Side-chain swaps in a minibinder against an Asticcacaulis LprI-like domain

The chemical problem at this site was to cover a mostly helical surface rich in methionine while accommodating the acidic side chains, hydroxyls and backbone groups scattered around it. The target was the lysozyme inhibitor LprI-like N-terminal domain-containing protein from Asticcacaulis, possibly just one domain of it, and the binder was a 75-residue helical miniprotein.

Target sequence: MLRYLTLAIIVFSASEAAAQSPDCVNAMTQADMNICADRDYARADAELNRIYKQVRETLKPDAKATQLLITAQRQWIGFRDATCGLEAYPNTGGSMYGMVLTTCKTGLTDARTKDLTGILER

Starting binder: MLTVEQKKKIIYDYINELERVLDNPGSRGNKILLKYLMKIAKLLLELYEEIKNSEGVEDAYERIMRIIERIRAAQ

Predicted complex (target, then binder):
Amino acid sequence: MLRYLTLAIIVFSASEAAAQSPDCVNAMTQADMNICADRDYARADAELNRIYKQVRETLKPDAKATQLLITAQRQWIGFRDATCGLEAYPNTGGSMYGMVLTTCKTGLTDARTKDLTGILER
Amino acid sequence: MLTVEQKKKIIYDYINELERVLDNPGSRGNKILLKYLMKIAKLLLELYEEIKNSEGVEDAYERIMRIIERIRAAQ
Repeated sequence: MLRYLTLAIIVFSASEAAAQSPDCVNAMTQADMNICADRDYARADAELNRIYKQVRETLKPDAKATQLLITAQRQWIGFRDATCGLEAYPNTGGSMYGMVLTTCKTGLTDARTKDLTGILER
Repeated sequence: MLTVEQKKKIIYDYINELERVLDNPGSRGNKILLKYLMKIAKLLLELYEEIKNSEGVEDAYERIMRIIERIRAAQ
């Protein structure tokens, strides 16, 4: 009963900021799943920013390498947004749009972090 | 409390949305997304069980089960 009510309410309950932290292992509503997908993206984004900062510090003595990194990251951001916009586009206006978009960005962000980490390991 | 007609609408709206997602090759390769889709599909099956004896839901079980199999095949 409660599970079915929360499925039926998925559209309402994702309302406010500062909402409680759902158990993302056992997320039981689409609203909880959306929060968990957003949190996973925030985790991926924070890790990318941390690794990018480390790469910037590693390259700092070399102005040309630094500029190449900055340019590559700006272009990668555009690639991420366009690629994930294309994936989510068929679901525009629908209930799955946000989850498709967010999960796509998370996957690309994790992959970018792996690539940048490879620079630190050289 | 949701009426039977409200439950039917929810079930078919989500069936349509999930089929639309799975029709997109990019989404079938999105492993993070597929985990969430499986959870949603299983919740739809539970909701269907509440109204399975109602008129107008005769194909819902088959479509939900097909969605589940499509997700598994993509994983």

At the start, the binder's third helix laid Leu33, Tyr36, Ile40 and Leu43 across the target's Met28, Met33, Met96, Met99 and Val100. Its first helix reached the target's Gln30 and Gly94, and the stretch between those helices hydrogen-bonded to the target's Glu87. All structures and binding changes here were computed, and none was measured in the lab. Each candidate carried swaps in the binder and was compared with the parent, meaning the best design up to that point.

1. It seemed that Glu17Arg + Tyr36Pro + Leu47Gln, placed in the starting design, was very unfavorable to predicted binding. The complex could not be modelled reliably. The binder's Tyr36 had touched the target's Met33, Cys36, Ala37, Met99 and Thr103, while its Glu17 had only met the target's Gly94 and its Leu47 had no regular partner. Proline removes the ring and disrupts helices, making it the likeliest culprit, though it was not tested alone.

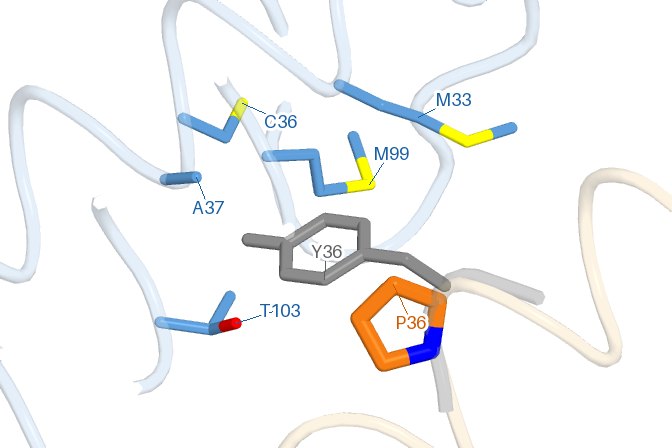
Tyr36Pro laid onto the parent's pose near the target's Met33, Ala37 and Met99, with the old side chain gray, the new one orange and target residues blue. Each close-up shows one of several predicted models, with close polar atoms joined by dashes; the discussion ignores those that don't recur across predictions.

2. For the Glu17Asp variant, predicted binding improved. The glutamate, on the binder's first helix, had simply rested against the target's Gly94. Aspartate hydrogen-bonded to both the side chain and the backbone of the target's Ser95, so the shorter reach apparently suited this loop. The binder's Tyr36 also gained a hydrogen bond to the target's Asp40, and its Leu43 reached the target's Met33. This candidate became the parent.

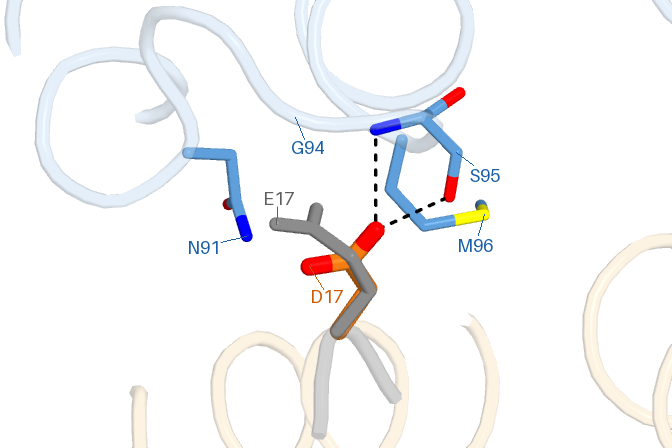
Glu17Asp beside the target's Asn91, Gly94, Ser95 and Met96.

3. Arg20Trp + Asn30Gln came out far worse than the parent in the prediction. Where arginine had grazed the target's Pro90 and Asn91, tryptophan hydrogen-bonded to both. However, the binder's loop residue Asn30 had bonded to the target's Thr103, and the longer glutamine found no lasting partner. The binder's Asp17 also lost its bond to the backbone of the target's Ser95. The new contacts evidently did not compensate, and either swap could have been responsible.

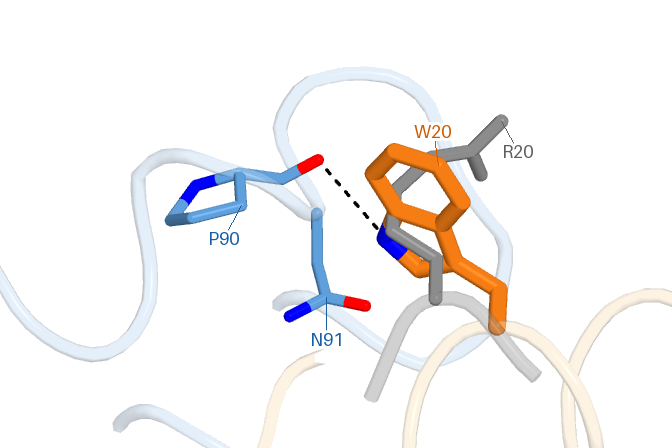
Arg20Trp beside the target's Pro90 and Asn91.

4. Judged against the parent, the Leu33Glu variant's modelled hold on the target was much looser. The leucine, on the binder's third helix, had nestled against the target's Met99, Val100 and Thr103, and with glutamate no dependable complex emerged. A carboxylate there would probably have to shed water without finding a positive partner.

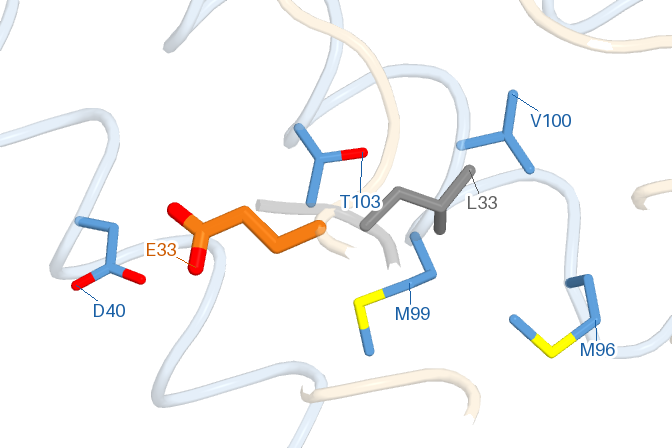
Leu33Glu laid onto the parent's pose near the target's Met99, Val100 and Thr103.

5. The Leu33His variant was expected to bind much less tightly than the parent. Histidine kept contact with the target's Val100 and hydrogen-bonded to its Thr103, but no longer reached its Met99. The binder's Asn30 meanwhile lost its own bond to that threonine. A polar ring seemed a poor substitute for leucine's nonpolar fit, even with a hydrogen bond to offer.

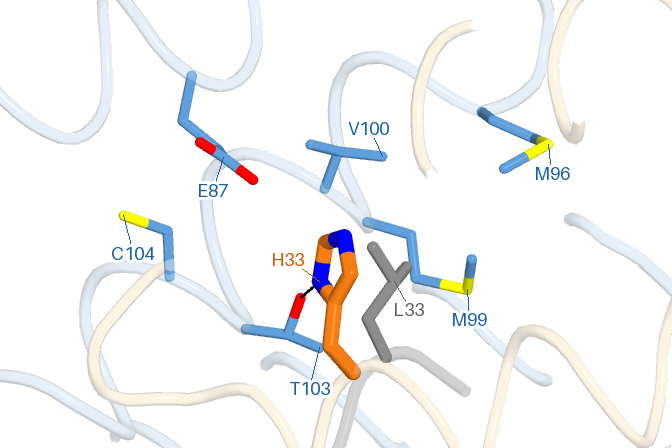
Leu33His near the target's Met99, Val100 and Thr103.

6. The Leu43Ile mutant looked like a wash for predicted binding. Further along the binder's third helix, leucine had touched the target's Met28 and Met33, and isoleucine retained only Met28. That second contact apparently mattered little, and the parent was kept.

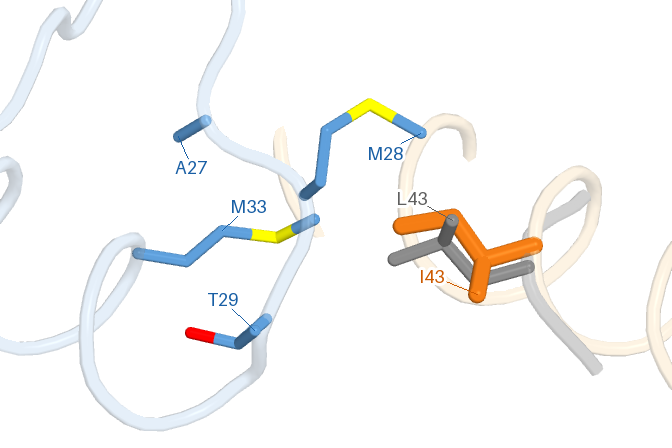
Leu43Ile near the target's Met28 and Met33.

7. Leu43Met, placed in the parent, seemed inconsequential for computed binding. Methionine only brushed the target's Met28, giving up most of leucine's contact with Met28 and Met33. This suggested that the binder's position 43 tolerated nonpolar side chains of similar size without needing a close fit.

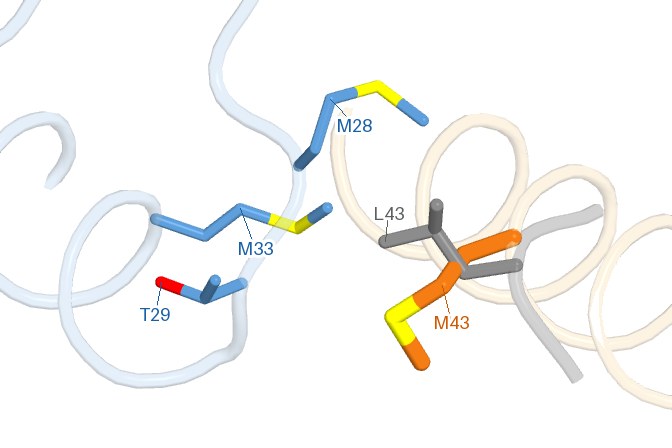
Leu43Met near the target's Met28, Thr29 and Met33.

8. For the Leu18Trp variant, predicted binding deteriorated sharply. Both side chains touched the target's Met96 from the binder's first helix, but the damage appeared elsewhere. The binder's Tyr36 and Lys39 lost their hydrogen bonds to the backbone of the target's Ala37 and Val25, respectively, and its Tyr14 left the target's Ser95. The bulky indole may have disturbed how both helices were seated.

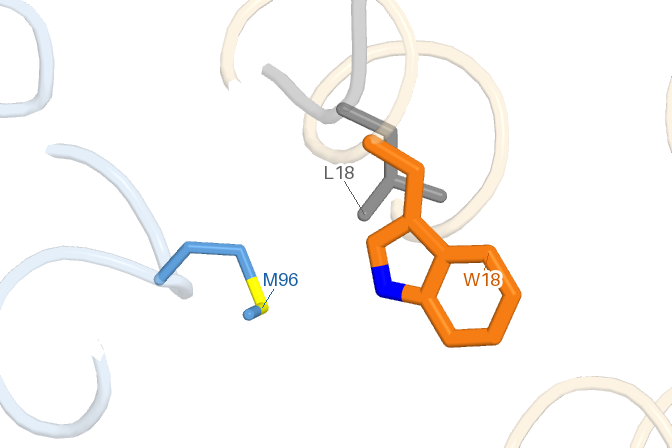
Leu18Trp beside the target's Met96.

9. Leu37Ser was computed to be far worse than the parent. The leucine had met the target's Met96 from the binder's third helix, and the serine variant gave no trustworthy bound structure. A small hydroxyl side chain probably left the methionine poorly covered, and may also have weakened the binder's own helical packing.

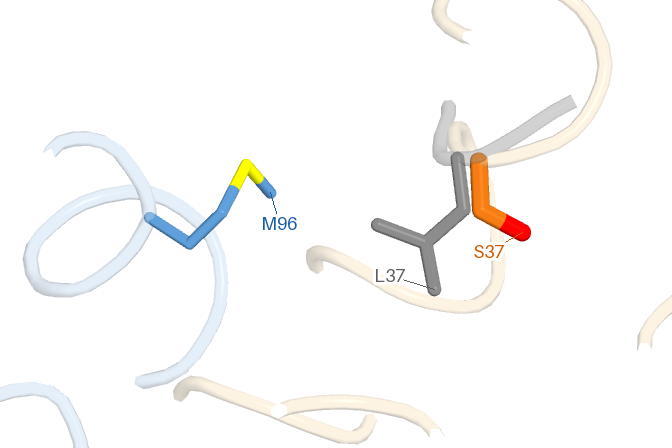
Leu37Ser laid onto the parent's pose beside the target's Met96.

10. Relative to the parent, the predicted grip of Asp17Glu + Lys39Leu + Leu43Ala was much weaker. Restoring glutamate traded the hydrogen bonds to the target's Ser95 for the old contact with its Gly94. Leucine at the binder's position 39 still touched the target's Met33 but could not replace lysine's bonds to the backbone of the target's Cys24 and Val25. Alanine scarcely reached the target's Met28. The first swap undid an earlier gain, but the shares of the other two were unknown.

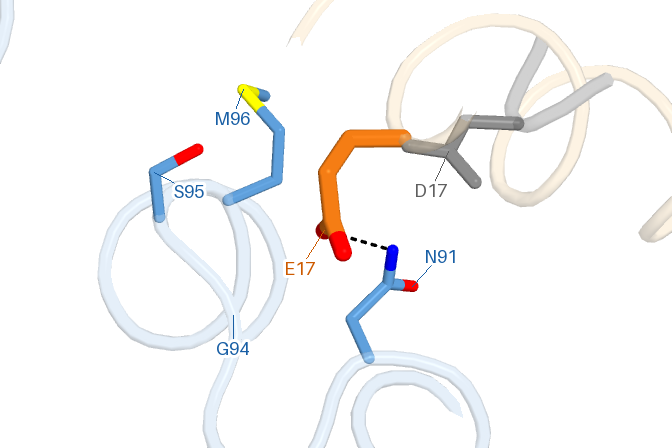
Asp17Glu beside the target's Asn91, Gly94, Ser95 and Met96.

11. The Arg20Met + Tyr36Asn variant was predicted to bind far less tightly than the parent, and no convincing arrangement of the two proteins was found. The binder's Arg20 had made only glancing contacts, whereas its Tyr36 had combined broad nonpolar contact with hydrogen bonds to the target's Asp40 and Ala37 backbone. Asparagine was probably too small to do both jobs, although the pairing prevented firm attribution.

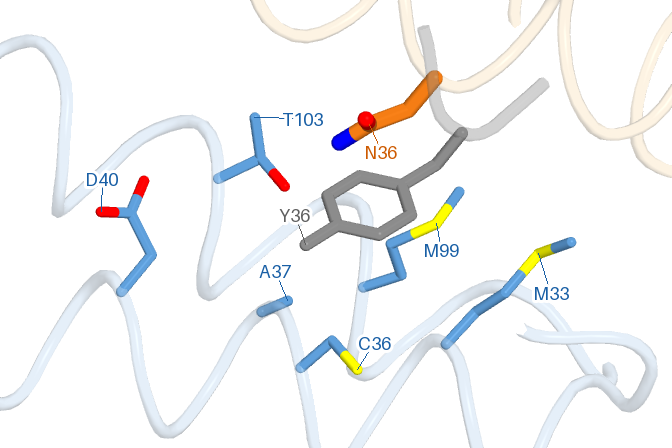
Tyr36Asn with the target's Met33, Cys36, Ala37, Asp40, Met99 and Thr103.

12. The Leu33Tyr + Leu37Asn + Leu43Pro mutant looked like a large step backward in the modelling, which could not place it with any certainty. Three binder leucines that had covered the target's Met28, Met33, Met96, Met99, Val100 and Thr103 were gone at once. Added bulk, added polarity and a proline within the helix were each plausible causes.

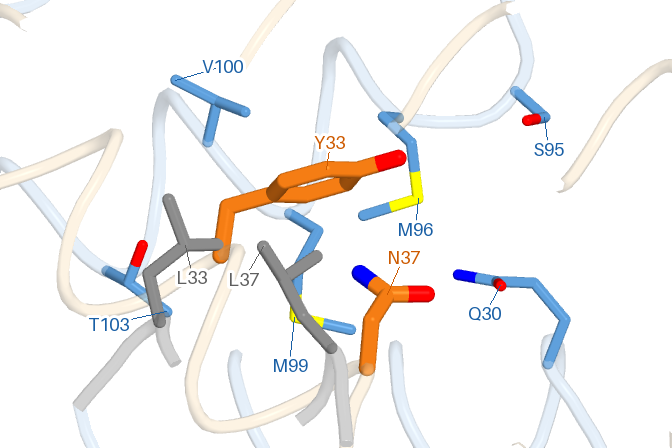
Leu33Tyr + Leu37Asn laid onto the parent's pose near the target's Met96, Met99, Val100 and Thr103.

13. It seemed that Asn30His + Ile40Val + Leu43Glu, placed in the parent, was unfavorable to predicted binding. Histidine gave up asparagine's hold on the target's Thr103, and the smaller valine kept the target's Met33 but lost its Met96. Glutamate lay against the target's Met28 and Thr29 and bonded to its Gln30 backbone. The two losses presumably outweighed that new bond, but the swaps were not separated.

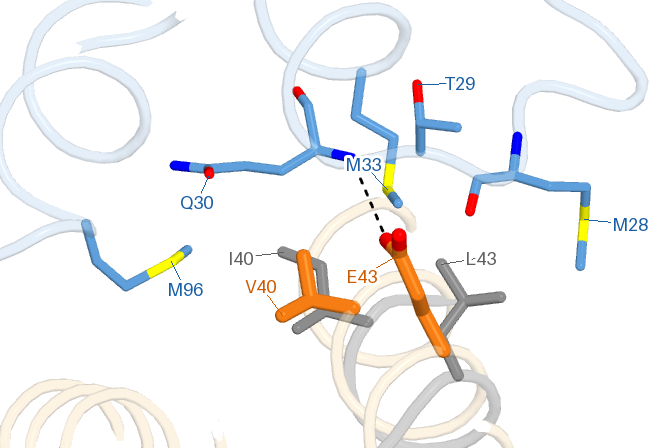
Leu43Glu + Ile40Val near the target's Met28, Thr29, Gln30, Met33 and Met96.

14. For the Arg20Thr + Ser27Leu variant, predicted binding improved greatly. Threonine settled against the target's Pro90 and Asn91, which arginine had only skimmed. On the binder's second helix, leucine exchanged serine's hydrogen bonding to the target's Glu87 for packing against Glu87 and Val100. The binder's Asp17 lost both bonds to the target's Ser95, instead touching the target's Met96 and bonding through its backbone to the target's Asn91. Closer packing probably paid for the lost polar contacts, though neither swap could be credited alone. This candidate became the parent.

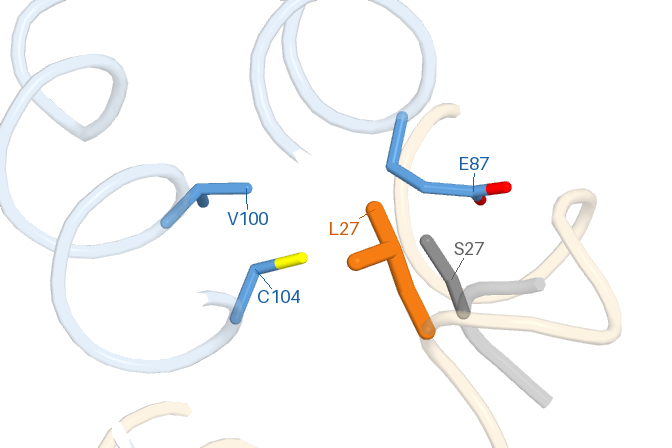
Ser27Leu beside the target's Glu87, Val100 and Cys104.

15. Ile68Lys fell far below the parent in the calculation, leaving no credible model of the complex. The isoleucine, on the binder's fourth helix, had no persistent contact with the target, so the interface did not explain the result. A charge there may have destabilized the binder's own core.

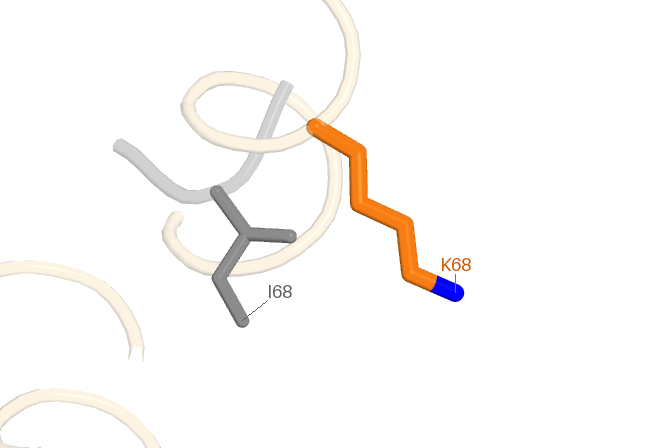
Ile68Lys laid onto the parent's pose, with no target residue close enough to be drawn.

16. Judged against the parent, the modelled hold of Ile10Leu + Leu27Ile + Leu33Gln was much looser, and the binder shifted on the target. Its position 10 made no regular contact before or after. Isoleucine at 27 lost leucine's contacts with the target's Glu87 and Val100. Glutamine at 33 bonded to the target's Glu87 and Thr103 but also left Val100. This fitted the earlier signs that polar groups could not replace the binder's Leu33, without isolating that swap.

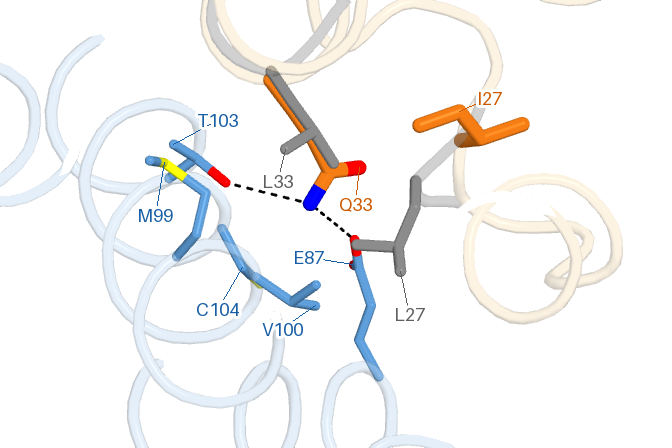
Leu33Gln + Leu27Ile near the target's Glu87, Val100 and Thr103.

17. The Gln6Ile + Leu27Met variant was expected to bind much more weakly than the parent. Neither residue at the binder's position 6 engaged the target. Methionine at 27 touched the target's Glu87 and Cys104 but missed its Val100. Leucine's shape may have suited that spot better, though so small a change in contacts did not fully explain the drop, and Gln6Ile could have contributed.

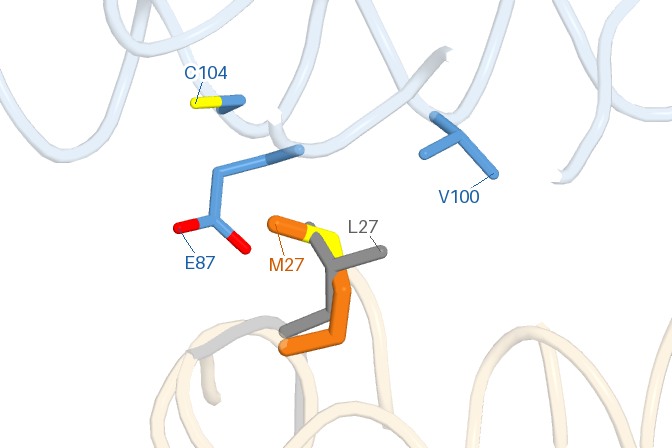
Leu27Met beside the target's Glu87, Val100 and Cys104.

18. The Leu43Ile + Glu50Lys + Arg72Glu mutant looked like an improvement in predicted binding. Isoleucine touched the target's Met28 just as leucine had, and the binder's positions 50 and 72 stayed clear of the target, so the contacts offered no explanation. Leu43Ile had been neutral in an earlier parent, which hinted at an indirect effect of the charge reversals without establishing one. All three swaps were kept.

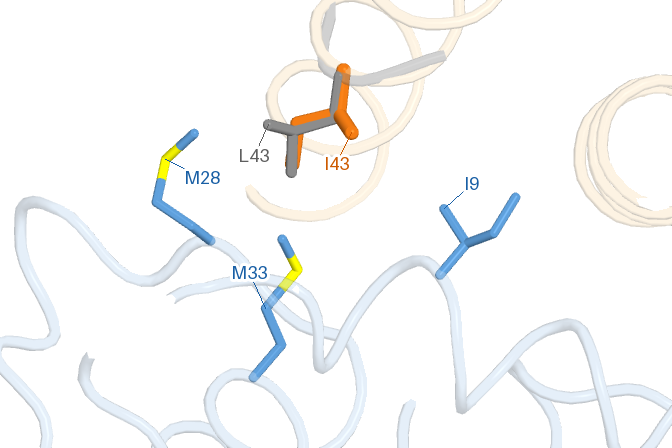
Leu43Ile near the target's Ile9, Met28 and Met33.

That last candidate was the best overall. It carried Glu17Asp + Arg20Thr + Ser27Leu + Leu43Ile + Glu50Lys + Arg72Glu, had a confidently modelled interface, and was predicted to bind far better than the starting design.

Final binder: MLTVEQKKKIIYDYINDLETVLDNPGLRGNKILLKYLMKIAKILLELYEKIKNSEGVEDAYERIMRIIERIEAAQ

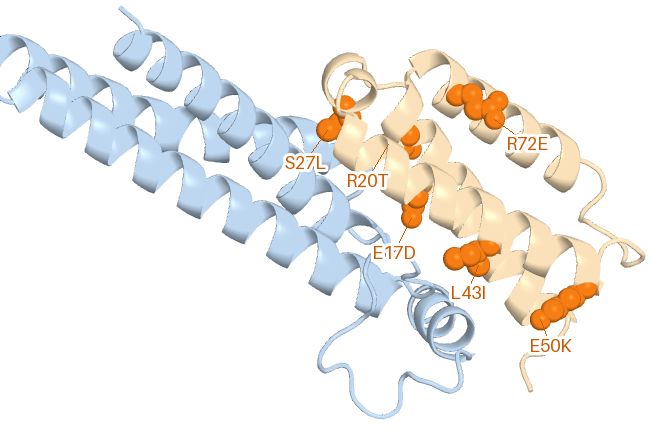
The whole final complex, with the target pale blue, the binder pale orange and the side chains that differ from the start as orange spheres.

For this target, the predictions favored close nonpolar cover over Met96, Met99 and Val100. On the binder, that meant leucine at 18, 33 and 37, each of which suffered when replaced alone, with Ile40 alongside. Tyr36 made the broadest contact, lying across the target's Met33 and Met99 while hydrogen-bonding to its Asp40, although it was only ever replaced together with other residues. The binder's position 43 accepted leucine, isoleucine or methionine.

Around that center, the predictions favored a compact threonine at binder position 20, facing the target's Pro90 and Asn91, paired with leucine at 27, facing its Glu87 and Val100. Aspartate beat glutamate at binder position 17, though its bonds to the target's Ser95 later proved dispensable. The best model also retained hydrogen bonds from the binder's Tyr14, Asn24, Asn30 and Lys39 to the target's Gln30, Glu87, Thr103 and Val25, respectively. The predictions argued against polar side chains at binder positions 33 and 37, tryptophan at 18, lysine at 68 and, less directly, proline in the third helix. A new hydrogen bond was no reason in itself to give up a well-fitted leucine.